The target is an anti-sigma factor antagonist from Micromonosporaceae, a member of a protein family that helps regulate bacterial transcription. Its site consists of two helical stretches and the adjoining loops, with hydrophobic and polar side chains exposed together. The starting design is a 73-residue minibinder that meets it mainly through helix 3, helix 4 and the loop between them.

Target sequence: MTDGRWEMSPDLESTAAELSLTVVRDGAEVRVAADGEVDMSTADSLRDCLDELLDQKPEKVVVDLAGVTFLDSSGIATLVRAYNRAINQGAGLNVVNCQANVRRVLELTGLLAVMTEGT

Starting binder: PPPGYTFEEVLELLREKAKEYGGPYEEFVKLVEENPPKNEAQLELYLIPADLPGGDALTMRAVKHAIAKLKAQ

Predicted structure:
Amino acid sequence: MTDGRWEMSPDLESTAAELSLTVVRDGAEVRVAADGEVDMSTADSLRDCLDELLDQKPEKVVVDLAGVTFLDSSGIATLVRAYNRAINQGAGLNVVNCQANVRRVLELTGLLAVMTEGT
Amino acid sequence: PPPGYTFEEVLELLREKAKEYGGPYEEFVKLVEENPPKNEAQLELYLIPADLPGGDALTMRAVKHAIAKLKAQ
């Protein structure tokens, strides 16, 4: 691991990714606010949350990434899967409030425009 | 902190996608073979198309985008 935390200083800072999710419903729209890191160890939690929300047949899902400090390929794949599922059931999915590093990854992969507005 | 993939693992994932979906993935594999990643961030950008679901328009958009960026560098 390259985060500067070694086995000699295991204090409160986690060496494993953590992710917390908060869901708010507003009529036909659901918003999930993610806080933490989305990687291989946490992406399933996000996927399961999004699947549960989409099972409820909302008109729109908004994924609020304001608290997301890290998003890797597994996180991006999770978002793409949820986006496809939303579109296939006649709903929408957008991401909002990306931090600079996350916004850059989405931009470099060509996904930012699709996921932030769809236009 | 990100979990690590090796370049060889990423390339094998891309080759499997190319076998399954053809088209842009085949071109991307060739470009990636010719442009080994210079750092972990670039390896991650190669991993993203490898890890996507495949077979859908958004995935193909991302693969084509990655191709265009490699050709422009």

All structures and outcomes here are computed rather than measured, and real binding may differ. Each round modifies the best design so far, called the parent, and is compared with it.

The first round, D56M, replaces a binder loop aspartate that lies against the target's Asn84 and hydrogen-bonds to it. Bearing this substitution, the binder is predicted to bind far less strongly. No reliable bound structure emerges, plausibly because methionine cannot stand in for the carboxylate as a partner for the amide.

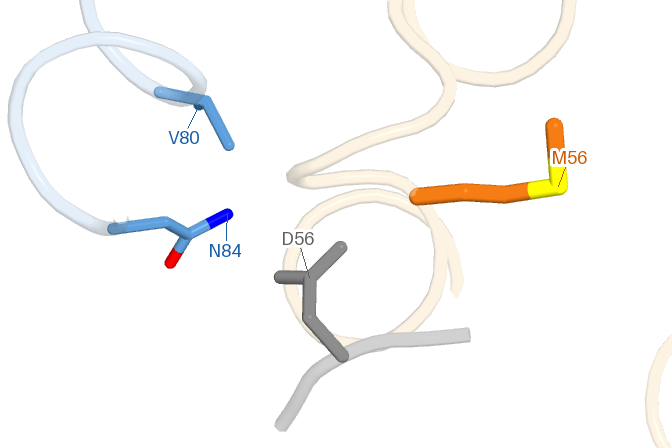
D56M overlaid on the parent's pose near Val80 and Asn84, with the old side chain gray, the new one orange and target residues blue. These views use one predicted model apiece and draw its polar contacts as dashes; only those that persist from model to model count as bonds in the text.

Next is L45I+H65N. The binder's Leu45 rests on the target's Leu108, while His65 hydrogen-bonds to the Leu108 backbone and touches Thr109 and Gly110. Against the parent, the pair is predicted to make a poorer binder. Both new residues keep the same partners, so the contacts do not explain the loss, and neither substitution can be singled out.

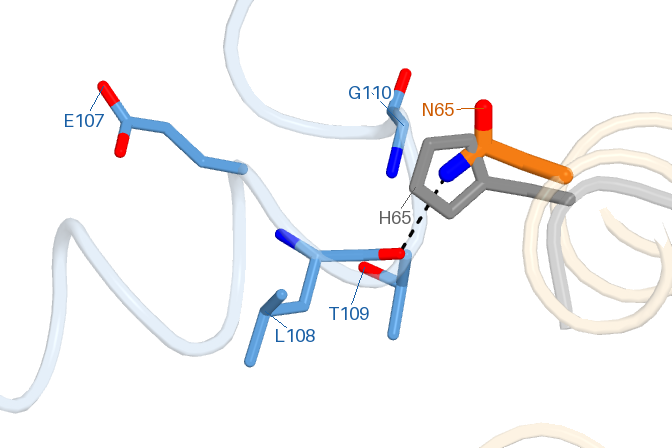
H65N beside the target's Glu107, Leu108, Thr109 and Gly110.

M60D+K69Q alters helix 4, where Met60 has no lasting target contact and Lys69 leans on the target's Leu108. The variant probably binds better, by the prediction, and becomes the parent. Asp60 also stays clear of the target, and Gln69 only grazes Leu108. The more negative charge might help, but the two effects cannot be separated.

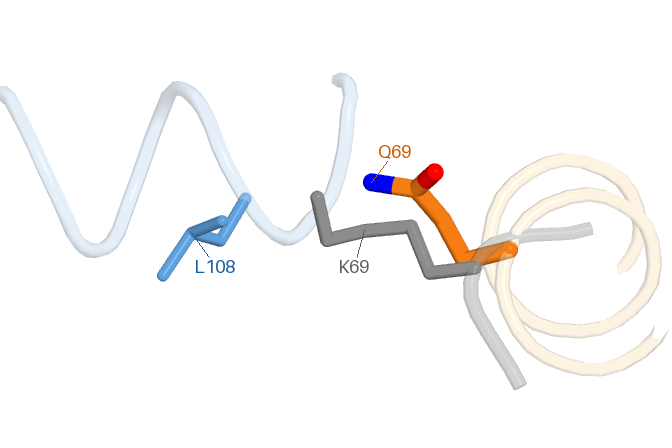
K69Q next to the target's Leu108.

I48R changes a helix 3 isoleucine seated on the target's Ser73, Ile76 and Thr109. This sharply lowers predicted affinity. The variant has no dependable docking, likely because a long, charged side chain is ill suited to a snug, largely nonpolar spot.

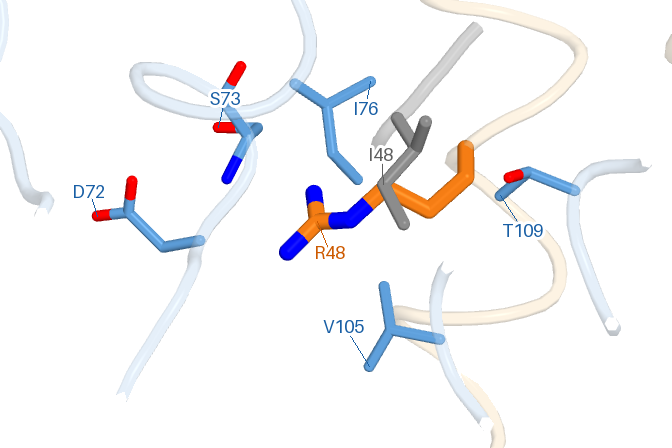
I48R among the target's Ser73, Ile76, Val105 and Thr109.

L58F concerns the binder leucine nestled among the target's Val80, Tyr83, Leu111 and Val114. The variant's modelled binding falls far short of the parent's. Its placement is uncertain, which suggests that a rigid ring fits this hydrophobic pocket less well than leucine does.

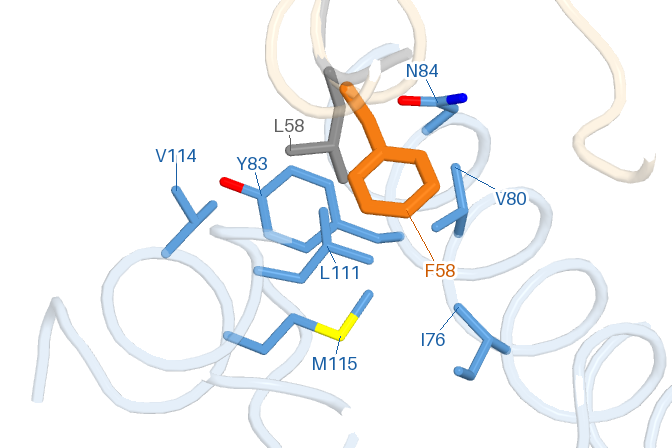
L58F overlaid on the parent's pose near the target's Val80, Tyr83, Leu111 and Val114.

T59S trims a methyl group from a helix 4 threonine that just brushes the target's Val80. Predicted recognition of the target is better, and the substitution is carried forward. Serine brushes Val80 just as lightly, so the contacts offer no explanation.

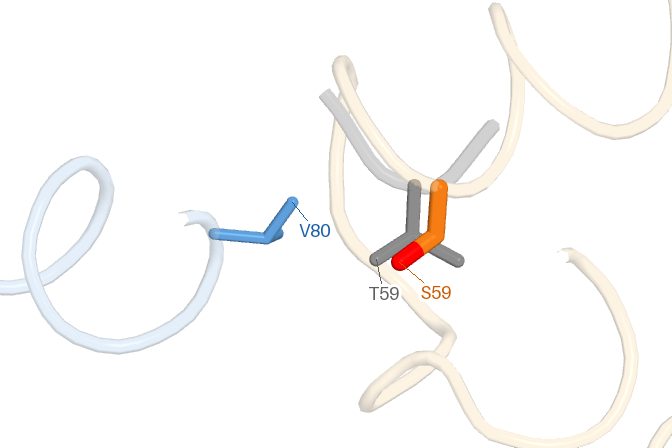
T59S beside the target's Val80.

Q69I returns to the binder glutamine that grazes the target's Leu108. With this substitution, the binder is expected to bind less strongly, and Gln69 stays. Isoleucine gets no better hold on Leu108, although elsewhere the binder's Tyr5 reaches the target's Met40 and its Arg61 settles on Gly110. A hydrophobic group may be poorly placed at this fringe position.

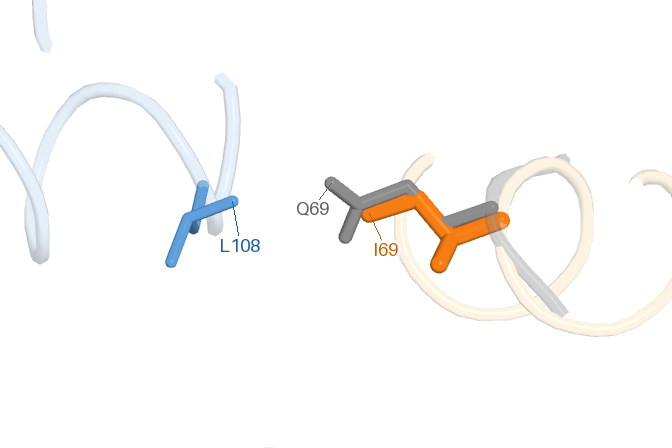
Q69I next to the target's Leu108.

L58Y+H65F replaces both the leucine in the target's Val80 pocket and the histidine by its Thr109 and Gly110. Relative to the parent, the result is predicted to be a much poorer binder. It finds no convincing position on the target. Another ring at 58 is a plausible cause, though this round cannot apportion the loss.

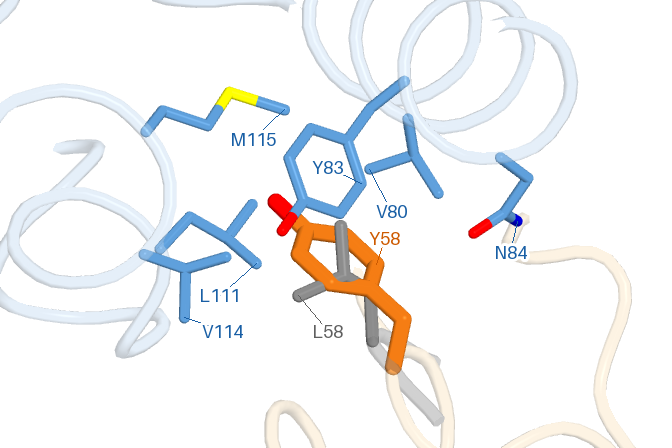
L58Y among the target's Val80, Tyr83, Leu111 and Val114.

I48M revisits the binder isoleucine on the target's Ser73, Ile76 and Thr109. The variant probably binds far worse, according to the model. Methionine keeps Ser73 and Thr109 but trades Ile76 for Val105, and the binder's Leu52 slips off Ile76 and Ala77. Hydrophobicity alone seems insufficient here, and isoleucine's compact, branched shape may matter.

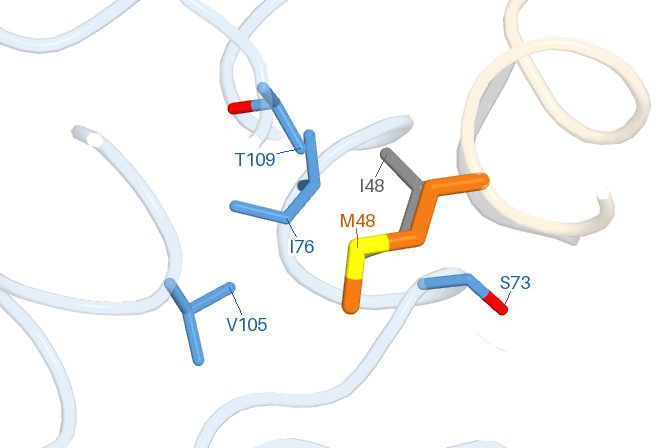
I48M among the target's Ser73, Ile76, Val105 and Thr109.

L58Y is then tested alone, replacing the leucine held by the target's Val80, Tyr83, Leu111 and Val114. It greatly lowers computed affinity, and no trustworthy complex forms. Tyrosine is therefore enough to cause such a loss without H65F, presumably because it is too bulky for the pocket.

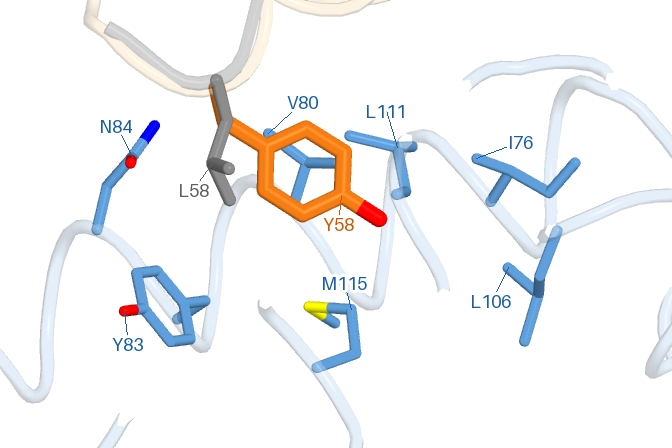
L58Y overlaid on the parent's pose near the target's Val80, Tyr83, Leu111 and Met115.

P49L replaces a helix 3 proline that has no persistent contact with the target. The variant is predicted to outperform the parent and takes its place. Leu49 makes no steady contact either, while the binder's Ile48 lets go of the target's Thr109 and its Leu52 leaves Ile76 and Ala77. The gain may come from a more regular helix, since leucine supplies the backbone NH that proline lacks.

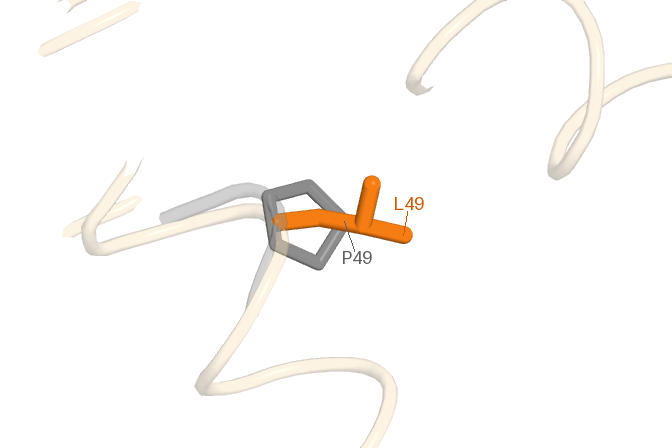
P49L, with no target residue close enough to be drawn.

L58F+R61Y changes the binder's pocket leucine together with Arg61, which now rests only on the target's Val114. Modelled recognition of the target is far poorer. Phe58 keeps leucine's partners and adds Met115, and Tyr61 touches Gly110 as well as Val114. Despite these added contacts, the result matches every other variant with a ring at 58, and Tyr61's own effect is unknown.

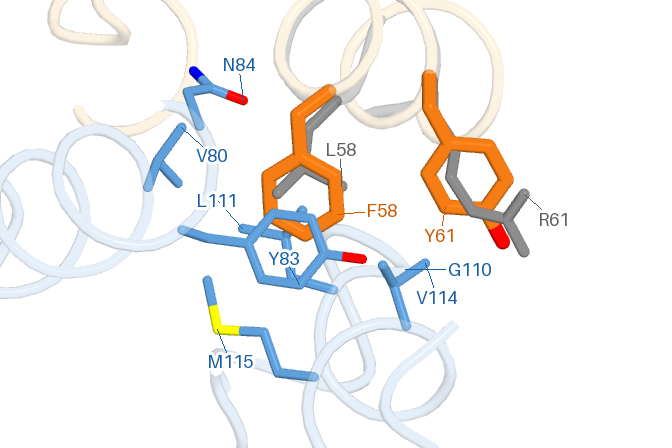
L58F+R61Y near the target's Val80, Tyr83, Gly110, Val114 and Met115.

I48A shortens the binder isoleucine, which in this parent touches the target's Ser73 and Ile76. Bearing alanine, the binder is predicted to bind less strongly, though the drop is milder than with arginine or methionine. Only the Ser73 contact survives. As with methionine, losing Ile76 may be part of the cost.

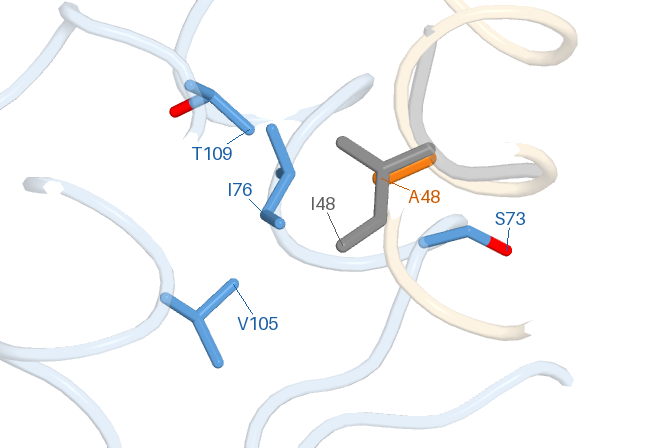
I48A near the target's Ser73, Ile76, Val105 and Thr109.

H65Y swaps the binder histidine, which now lies on the target's Thr109 and Gly110 without its earlier hydrogen bond. Predicted binding is essentially unchanged from the parent, and histidine is retained. Tyrosine keeps both contacts and adds Leu108, so this edge of the site appears to have room for a larger ring without rewarding it.

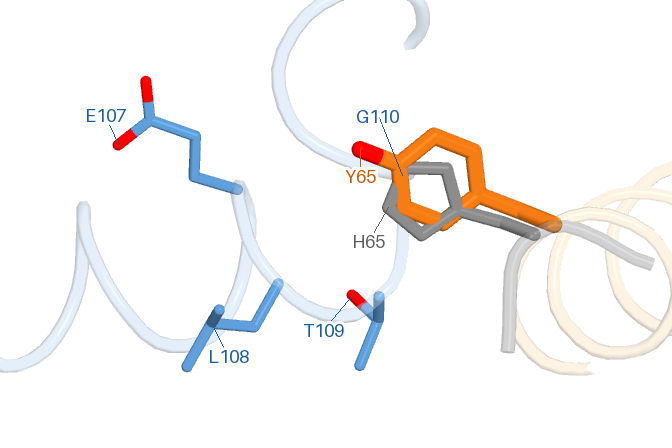
H65Y beside the target's Leu108, Thr109 and Gly110.

D51N neutralizes a helix 3 aspartate that touches the target's Ser73 and hydrogen-bonds to it. The variant probably binds about equally in the model, and the parent stands. Asparagine packs less closely but preserves the hydrogen bond, suggesting that the charge is dispensable.

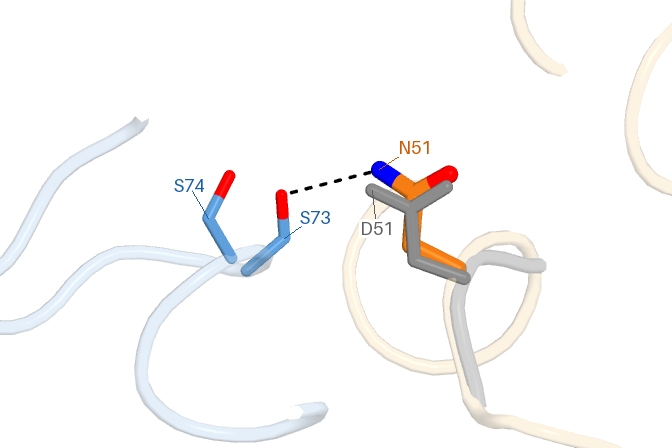
D51N beside the target's Ser73 and Ser74.

L45A shortens the binder leucine resting on the target's Leu108. This lowers predicted affinity by a large margin. Alanine still touches Leu108, and the binder's Ile48 and Leu49 pick up Thr109, but a methyl group likely covers too little of the exposed target leucine.

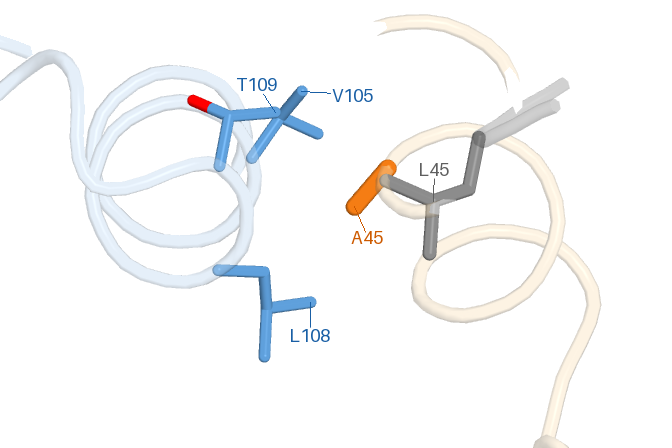
L45A near the target's Val105, Leu108 and Thr109.

L52H+S59V replaces the binder's loop leucine, which sits on the target's Val80, and the serine that skims the same residue. The variant is computed to underperform the parent badly, with no credible bound arrangement. A polar ring against valine or crowding at 59 could be responsible, and neither is tested alone.

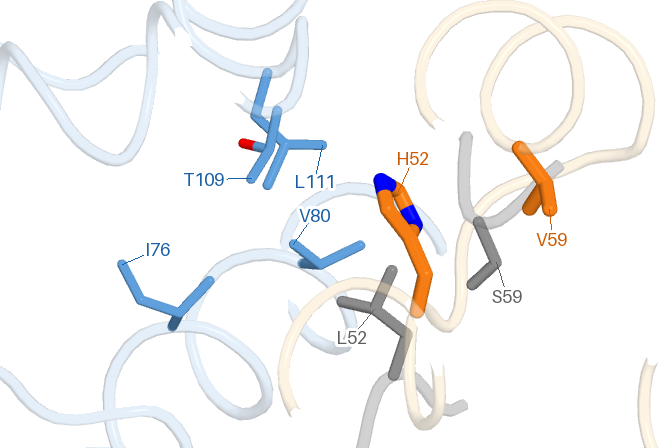
L52H+S59V near the target's Ile76, Val80, Thr109 and Leu111.

The best design overall carries P49L+T59S+M60D+K69Q. It is predicted to bind far better than the starting design, with a confidently modelled interface.

Final binder: PPPGYTFEEVLELLREKAKEYGGPYEEFVKLVEENPPKNEAQLELYLILADLPGGDALSDRAVKHAIAQLKAQ

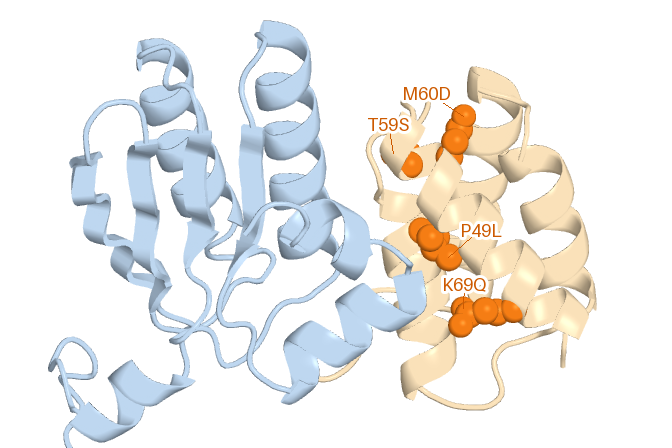
The final complex, with the target pale blue, the binder pale orange and the side chains that differ from the start as orange spheres.

For this target, the predictions favor an aliphatic core of the right size: binder Leu58 in the pocket of Val80, Tyr83, Leu111 and Val114, Ile48 against Ser73 and Ile76, and Leu45 over Leu108. The binder's Leu52 and Pro53 cover Val80, and Ala62 meets Leu111, though their individual contributions are untested. Around the core, the model favors Asp56 hydrogen-bonding to the target's Asn84, accepts aspartate or asparagine at 51 opposite Ser73, and takes histidine or tyrosine at 65 over Thr109 and Gly110.

The predictions argue against aromatic rings at binder position 58, long or very small side chains at 48, alanine at 45, and hydrophobic replacements such as methionine at 56 or isoleucine at 69. The predicted gains all come from positions that end up with little or no target contact, including the removal of a helical proline, so the favored approach is to preserve the core and refine the helices that carry it.